Designing a minibinder against an immunity protein 35 domain

The target is an immunity protein 35 domain-containing protein from Oxalobacteraceae.

Target sequence: MSPINDSSALKLAEAKVRELGAACGDEFEIFGEETQEIEQGWVFFYNSADYVRTRNPLSALAGNGPLLVLRDGRIAVLSTSVSWQEAVIQVPHAETGWVA

Starting binder sequence: MSEKEEEELEILLFREDMKTGGTLGAHMTLRDLIKFVAAVIRSPLGTREVLELLLAHLKRAKKNAEENPFFSTEEFIEYIDELIKEVEEALKRA

Predicted starting complex, target first:
């Protein structure tokens, strides 16, 4: 399996964020400029669309964790029970050595 | 379903979700969370267990906001601090 690039990771994350928002009857958006690339893949930060655009604190999601997109394209929605920095350590590493 | 029944269902779902590491509380806006805290405090379903789970969630939300200041404002943290105080006072009476 070939690892994905950052552009593909963003598209996967955008689709997931759209799905999460729809599940709550709301609209979520990614803070695109805050994406963090780490060893396992990419960490995408998101919030309600209203908060991303207006910064009204009443529209901010309270304690959402970011999404980790692994280099094989799998997405981990990180638990809110720990900090995101701890949560990424707890996600099992995708095998990086699968080669055709 | 009445508004009270919807509130009670939300409280029960929150309780079970937080026990399993879910994200239900994480996808509430602060506006919705303010309403939810008030609902928990006034409900007979707002048991000590539920209040403790809610307090833990609020403290996590505060810590995450402090660690990621780009995504939150000082005003957001002030709102969370007020909610923490309300839940702590409710726990004294539970």
């Amino acid at each position: 399996m070939s690892p994905i690039n950052d552009s593909s990771a963003l598209k996967l994350a955008e689709a997931k964020v759209r799905e999460l928002g729809a599940a709550c009857g709301d609209e979520f958006e990614i803070f695109g400029e805050e994406t963090q690339e780490i060893e396992q893949g990419w960490v995408f930060f998101y919030n309600s669309a209203d908060y991303v655009r207006t910064r009204n604190p009443l529209s901010a999601l309270a304690g959402n964790g970011p999404l980790l997109v692994l280099r094989d394209g799998r997405i981990a929605v990180l638990s809110t029970s720990v900090s995101w920095q701890e949560a990424v350590i707890q996600v099992p590493h995708a095998e990086t050595g699968w080669v055709a | 379903m009445s508004e009270k029944e919807e509130e009670e269902l939300e409280i029960l779902l929150f309780r079970e979700d937080m026990k399993t590491g879910g994200t239900l509380g994480a996808h509430m806006t602060l506006r919705d969370l303010i309403k939810f805290v008030a609902a928990v405090i006034r409900s007979p379903l707002g048991t000590r267990e539920v209040l403790e789970l809610l307090l833990a969630h609020l403290k996590r939300a505060k810590k995450n906001a402090e660690e990621n200041p780009f995504f939150s404002t000082e005003e957001f943290i002030e709102y969370i601090d007020e909610l923490i105080k309300e839940v702590e006072e409710a726990l004294k009476r539970a």

The structures and binding effects described here are model predictions, so experiments might show something different.

1. N64L/T73W is expected to leave affinity about the same, so the starting design remains the current lead. Both binder positions originally only graze the target. Leu64 in helix 4 now rests on target Gly63 and Thr80, and Trp73 in helix 5 on target Tyr51 and Ala60. Binder Phe70 loses target Phe31, which may offset the added packing.

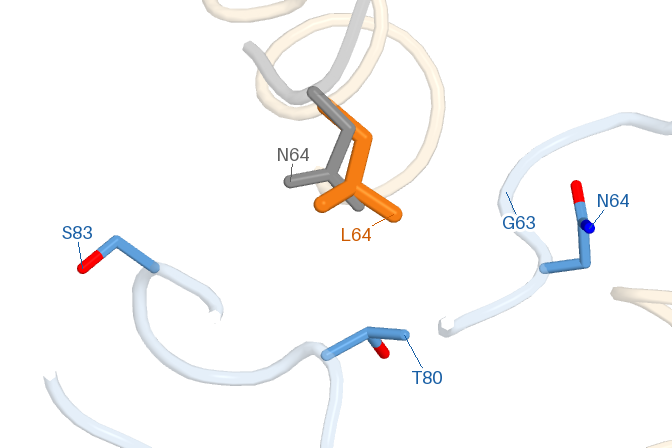
N64L is shown near target Gly63, Asn64, Thr80 and Ser83, with the old side chain gray, the new one orange and target residues blue. In every panel, a dashed line is a polar contact in that particular model; the text goes by what most predictions agree on, which may be fewer bonds.

2. T73N brings no appreciable change in expected affinity and is not kept. Like threonine, the small polar asparagine only brushes target Tyr51 and Pro57, and it adds just a glancing contact with target Arg55.

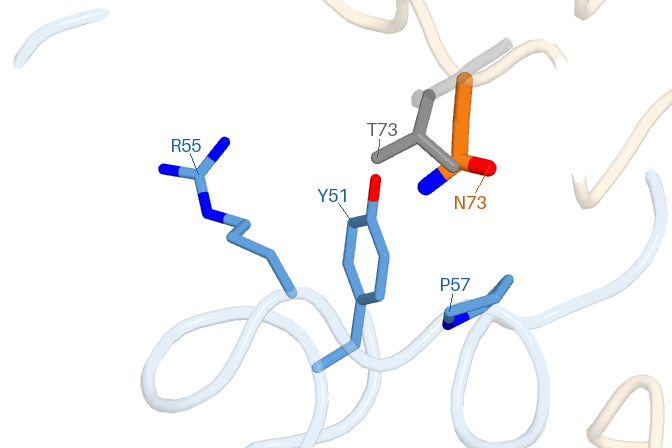
T73N is shown with target Tyr51, Arg55 and Pro57.

3. A26V/L30Y is expected to reduce affinity and is dropped. In binder helix 2, Val26 loses alanine's packing on target Asn64. In helix 3, Tyr30 keeps the backbone hydrogen bond to target Ala60 and the contact with target Leu58, but loses neighbouring Pro57. Either larger side chain may fit poorly, and this pair cannot tell us which.

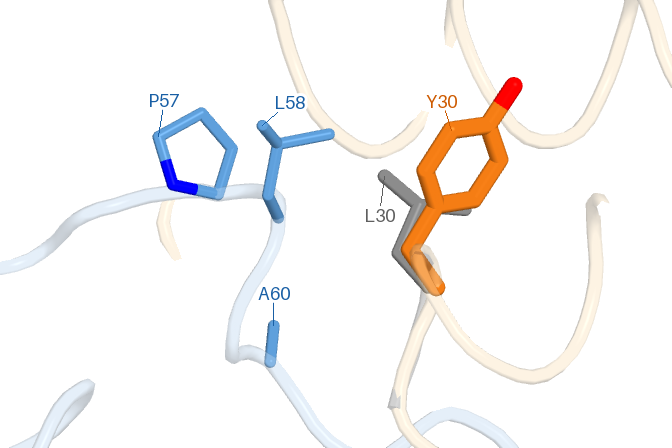
L30Y is shown with target Pro57, Leu58 and Ala60.

4. With F76L/Y79F, affinity is expected to hold steady, and the current lead stays. In helix 5, the smaller Leu76 keeps target Ala60 but loses Ala62, while Phe79 shifts from target Leu58 to Pro57. Both replacements are hydrophobic, which may be why this nonpolar stretch of the target tolerates them.

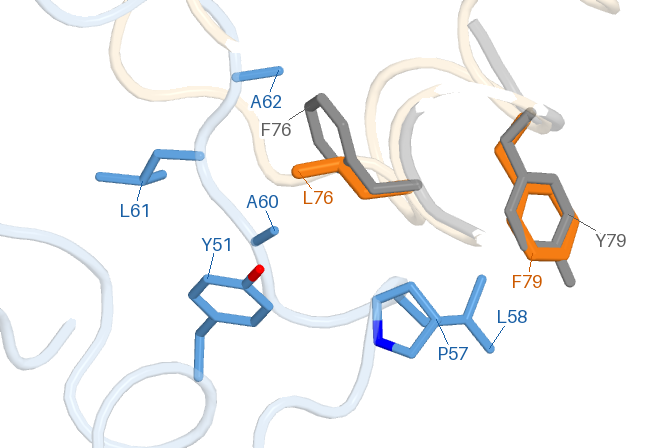
F76L/Y79F is shown with target Tyr51, Pro57, Leu58, Ala60, Leu61 and Ala62.

5. L12I/R93K is expected to have little effect on affinity and is set aside. These conservative mutations lie in helices 1 and 5, and neither position makes a lasting contact with the target before or after.

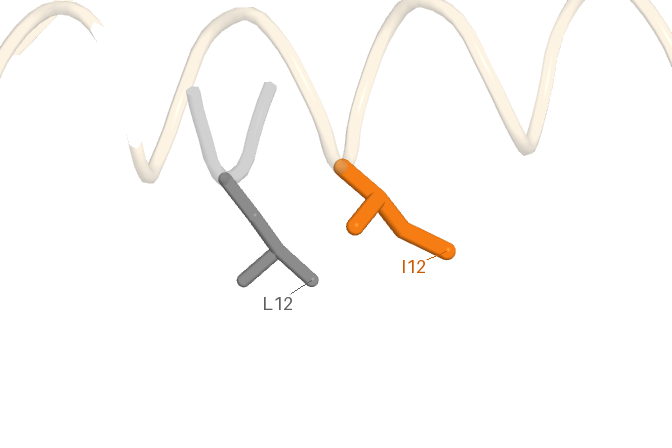
L12I is shown with no target residue near enough to draw.

6. For L30V/E75I, expected affinity is essentially unchanged, and neither mutation is kept. Binder Val30 no longer reaches target Pro57, but it lies against target Leu58 and forms backbone hydrogen bonds with that residue and Ala60. Ile75 in helix 5 touches target Pro57 as glutamate did, suggesting that this contact needs no charge.

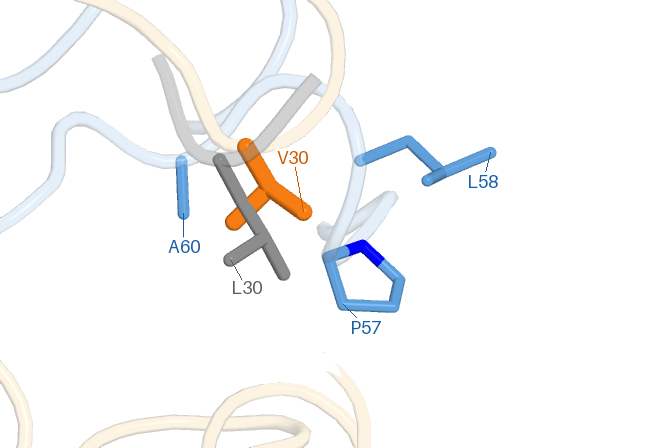
L30V is shown beside target Pro57, Leu58 and Ala60.

7. The mutant L30E/S72T is expected to reduce affinity, so the current lead stands. Binder Glu30 makes the same backbone bonds as Val30 and likewise loses target Pro57, while Thr72, in the loop between helices 4 and 5, only skims target Tyr51. Since valine is tolerated, a plausible cost is placing a carboxylate against the target's nonpolar Leu58, although the two mutations are not separated.

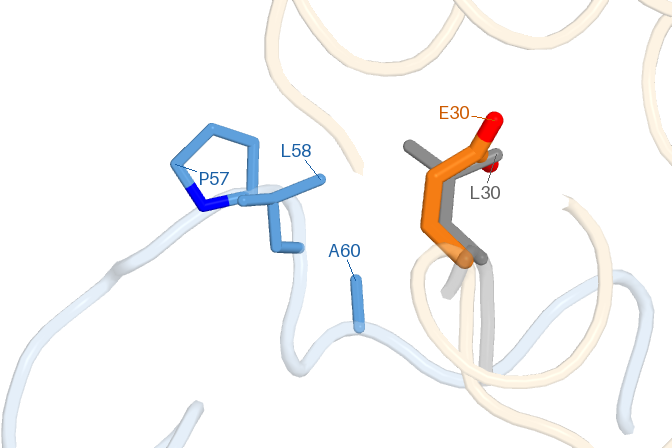
L30E is shown near target Pro57, Leu58 and Ala60.

8. A61V/S72G is expected to be neutral for affinity and is not carried forward. In helix 4, Val61 extends alanine's contact with target Ala62 to Gly63, but binder His57 loses its hydrogen bond to the Ala62 backbone, perhaps an even trade. Binder Gly72, like the serine it replaces, has no stable partner on the target.

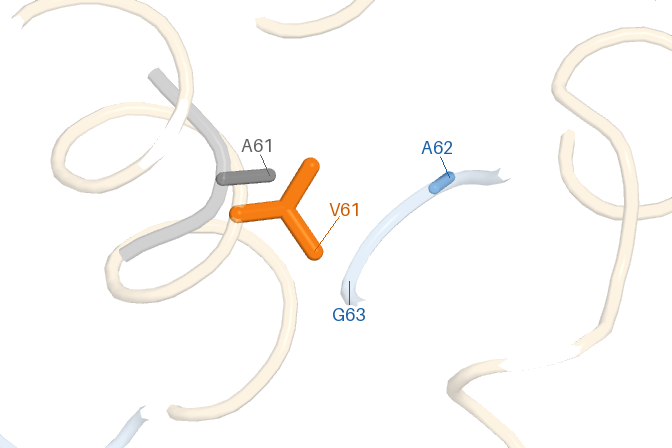
A61V is shown with target Ala62 and Gly63.

9. Little change in affinity is expected from A26G/R31L, and the current lead remains. Binder Gly26 exchanges packing on target Asn64 for a backbone hydrogen bond to it. Leu31 in helix 3 preserves both the packing and the backbone bond that arginine makes with target Leu58, so the positive charge appears dispensable.

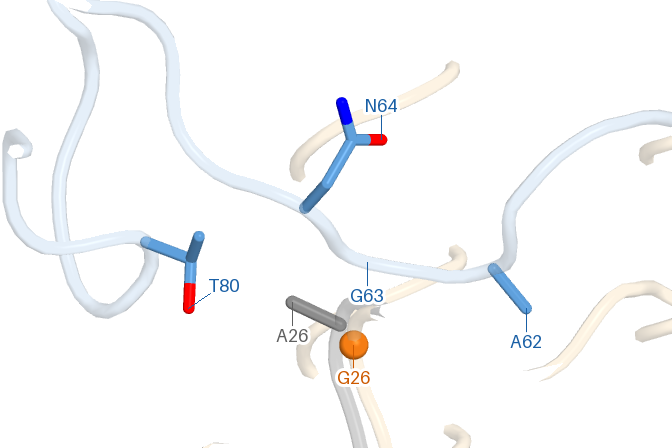
A26G is shown with target Ala62, Gly63, Asn64 and Thr80.

10. E67R/F71Y is expected to enhance affinity and becomes the current lead. Both original residues make only glancing contacts. Arg67 in helix 4 now donates hydrogen bonds to the backbone of target Thr80 and Ser81 and lies along Val82 and Ser83 in the same target loop. Binder Tyr71 settles against target Phe31 and Phe45, bonds through its own backbone to target Tyr51, and also bonds to the backbone of target Asn64. Arginine's reach and tyrosine's combination of ring and hydroxyl could both help, so neither gets sole credit.

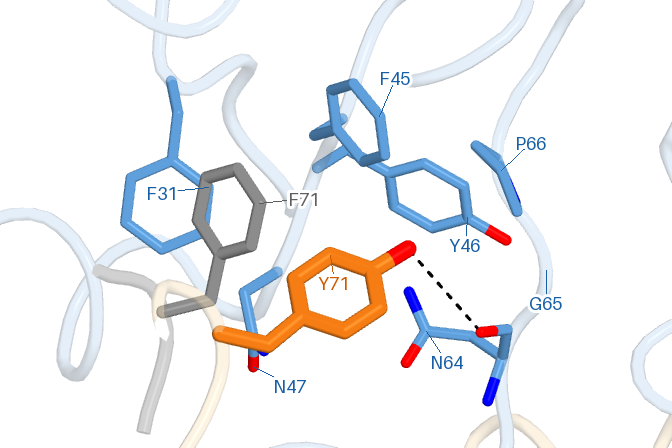
F71Y is shown among target Phe31, Phe45, Tyr46, Asn47, Asn64, Gly65 and Pro66.

11. Adding T23E/P69M is expected to enhance affinity, and both mutations join the current lead. Position 23 in helix 2 has no stable target contact with either side chain. In the binder loop, Met69 reaches target Tyr51, which proline did not, while binder Tyr71 gains packing on target Tyr51 and Arg55, and binder Asn68 on target Phe45. A better-seated loop is a reasonable explanation, though a contribution from Glu23 cannot be excluded.

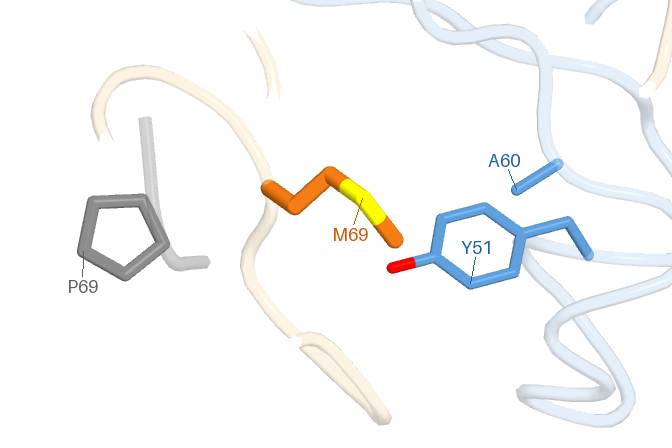
P69M is shown with target Tyr51 and Ala60.

12. F70P leaves expected affinity about where it is and is not adopted. Proline in this binder loop meets the same target residues as phenylalanine, namely Phe31, Glu34 and Phe45, and its backbone gains a hydrogen bond to target Tyr51. A compact nonpolar ring seems to serve about as well as an aromatic one here.

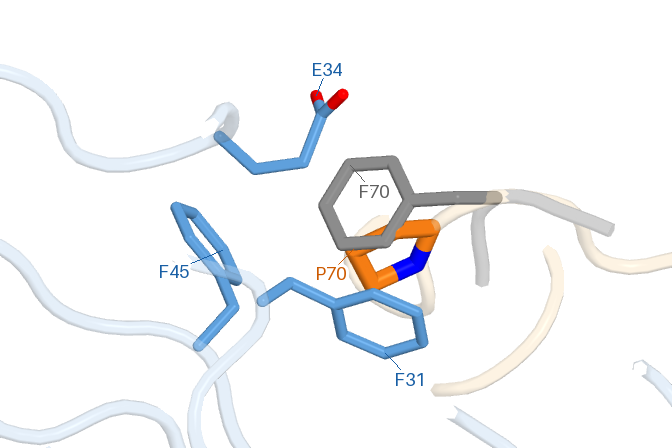
F70P is shown with target Phe31, Glu34 and Phe45.

13. T29W is expected to make little difference to affinity, so threonine stays. In the loop before helix 3, Thr29 touches target Ser59 and Ala60. Tryptophan spreads over target Asp26, Ser48, Asp50 and Ser59 and forms a hydrogen bond with Asp26. The cost of stripping water from these polar residues may cancel the benefit of a broader contact.

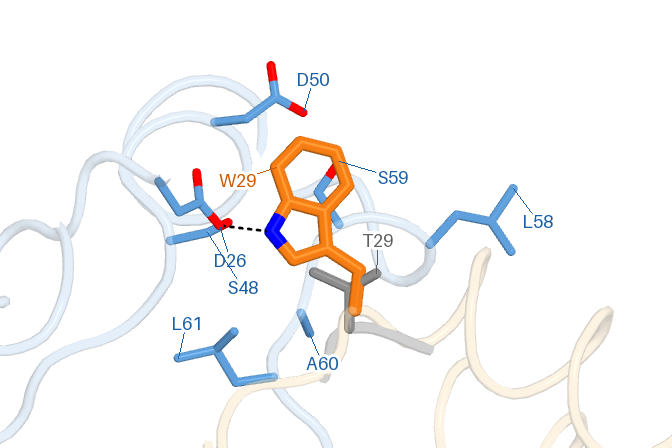
T29W is shown with target residues including Asp26, Ser48, Asp50, Ser59 and Ala60.

14. Y79K is expected to reduce affinity and is discarded. Tyr79 in helix 5 leans on target Leu58, whereas lysine finds no lasting partner. Binder Met69 and Phe70 also lose target Tyr51 and Phe31, respectively. Together with the tolerated phenylalanine in mutant 4, this suggests that an aromatic ring suits the patch better than a flexible, charged chain.

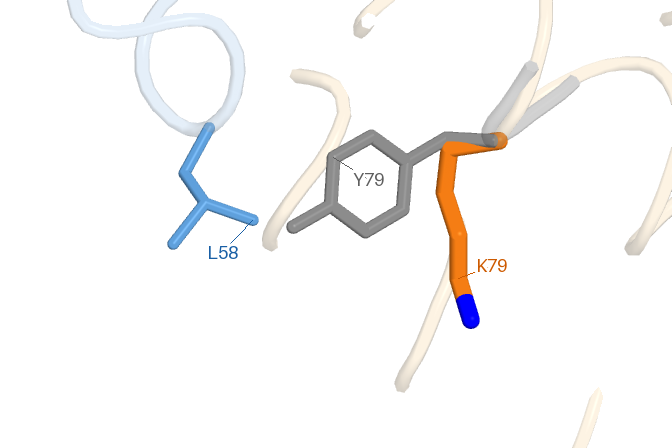
Y79K is shown beside target Leu58.

15. The pair F70P/Y71S is expected to reduce affinity, leaving the current lead in place. Binder Ser71 forms a hydrogen bond with target Arg55 but gives up tyrosine's packing on target Phe31, Tyr51 and Arg55. Binder Pro70 lacks the contact with target Phe45, and binder Ser72 loses the hold it has by now gained on target Arg55 and Pro57. Because F70P alone is neutral, removal of the Tyr71 ring is the likely cause.

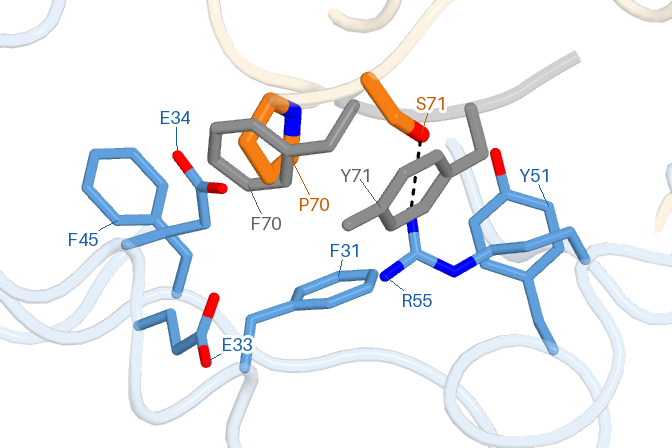
F70P/Y71S is shown with target Phe31, Glu33, Glu34, Phe45, Tyr51 and Arg55.

16. Combining A26G/N64L is expected to reduce affinity, and neither is kept. Binder Gly26 retains the backbone bond to target Asn64. Binder Leu64 rests on target Gly63 and Thr80 but lacks the hydrogen bond that asparagine makes to the target Asn64 backbone. Each mutation appeared earlier in a neutral pair, when binder Asn64 was hardly engaged, so the difference may reflect its new polar role or the effect of making both together.

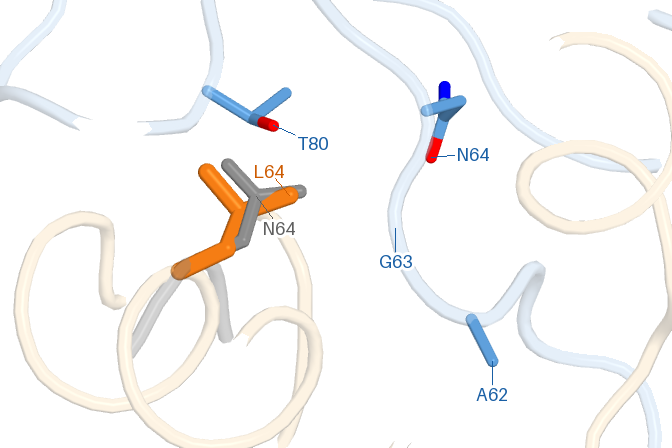
N64L is shown with target Ala62, Gly63, Asn64 and Thr80.

17. R67E/F70L is expected to reduce affinity and is dropped. Binder Leu70 preserves the packing on target Phe31, Glu34 and Phe45. Binder Glu67 lies against target Val82 and Ser83 but loses arginine's hydrogen bonds to the backbone of target Thr80 and Val82. A carboxylate facing backbone carbonyls is the more plausible liability, although the pair does not isolate it.

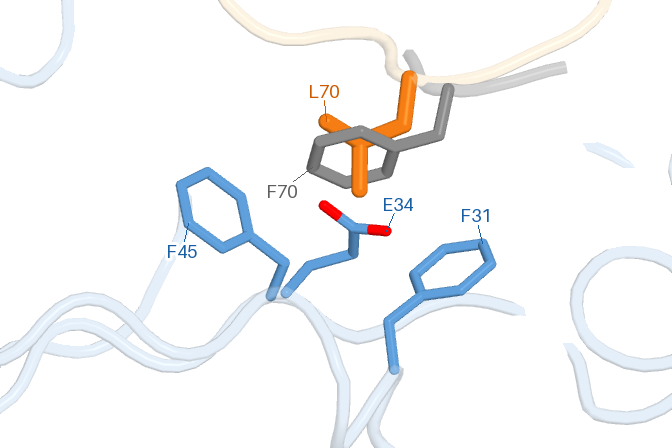
F70L is shown near target Phe31, Glu34 and Phe45.

18. The mutant H27V/S72Y is expected to reduce affinity, so the current lead holds. His27 in helix 2 nestles among target Leu20, Phe28 and Tyr46 and forms a hydrogen bond with Tyr46. Valine keeps only Phe28 of these, shifting toward target Cys24, Leu61 and Gly63. Binder Tyr72 trades serine's contacts with target Arg55 and Pro57 for target Asn47, Ala60, Leu61 and Asn64. Either mutation could be responsible, and the new contacts apparently fail to repay those lost.

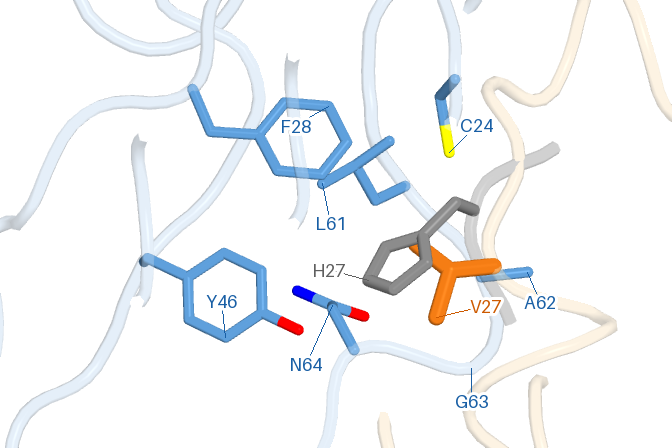
H27V is shown with target residues including Cys24, Phe28, Tyr46, Leu61 and Gly63.

19. R67Y is expected to enhance affinity and is taken into the current lead. Binder Tyr67 gives up arginine's hydrogen bonds to the target backbone but covers target Ser83 as well as Val82. Nearby, binder Asn64 gains packing on target Gly63, and binder Asn68 on target Pro66. Neither a positive charge nor those bonds seem essential, and a broad, uncharged ring may fit this target loop better than arginine or glutamate.

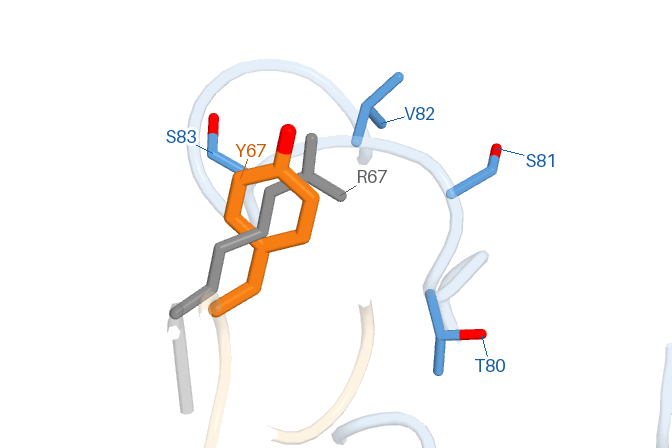
R67Y is shown with target Thr80, Ser81, Val82 and Ser83.

The best design overall is mutant 19, which carries T23E/E67Y/P69M/F71Y relative to the start. It is expected to bind far more strongly than the starting design, and its interface is predicted with confidence.

Final binder sequence: MSEKEEEELEILLFREDMKTGGELGAHMTLRDLIKFVAAVIRSPLGTREVLELLLAHLKRAKKNAEYNMFYSTEEFIEYIDELIKEVEEALKRA

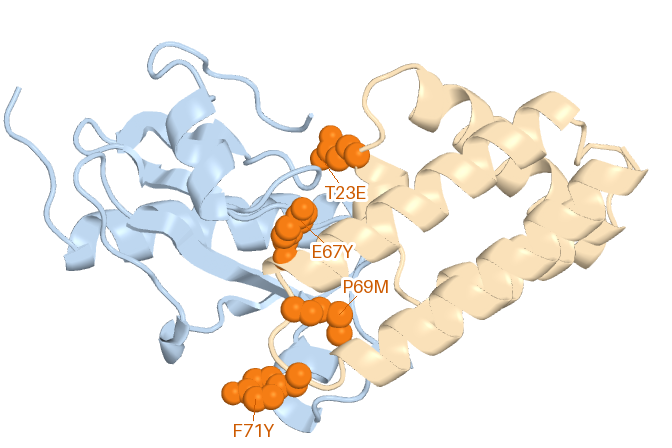
The whole final complex is shown with the target pale blue, the binder pale orange and the side chains that differ from the start as orange spheres.

The predictions favor a binder that grips the target loop from Pro57 to Asn64 with both backbone hydrogen bonds and nonpolar packing. Binder positions 26, 28, 30 and 31 supply the backbone bonds, while Leu30, Ala61, Phe76 and Tyr79 supply much of the packing. A modest aliphatic residue appears to suit position 30, a small nonpolar one 61, a hydrophobic one 76 and an aromatic one 79. Binder His27, Asn64 and Ser72 make hydrogen bonds that seem worth preserving, although that evidence comes from paired mutations.

The predicted gains centre on the end of binder helix 4 and the following loop. They favor tyrosine at 67 against target Val82 and Ser83, tyrosine at 71 against target Phe31 and Arg55, and probably methionine at 69 against target Tyr51, with either phenylalanine or proline at 70. The predictions argue against lysine at binder position 79 and serine at 71 and, less certainly, against glutamate at 30 or 67 and tyrosine at 30. Extra bulk alone, such as tryptophan at 29, adds contacts without improving expected affinity.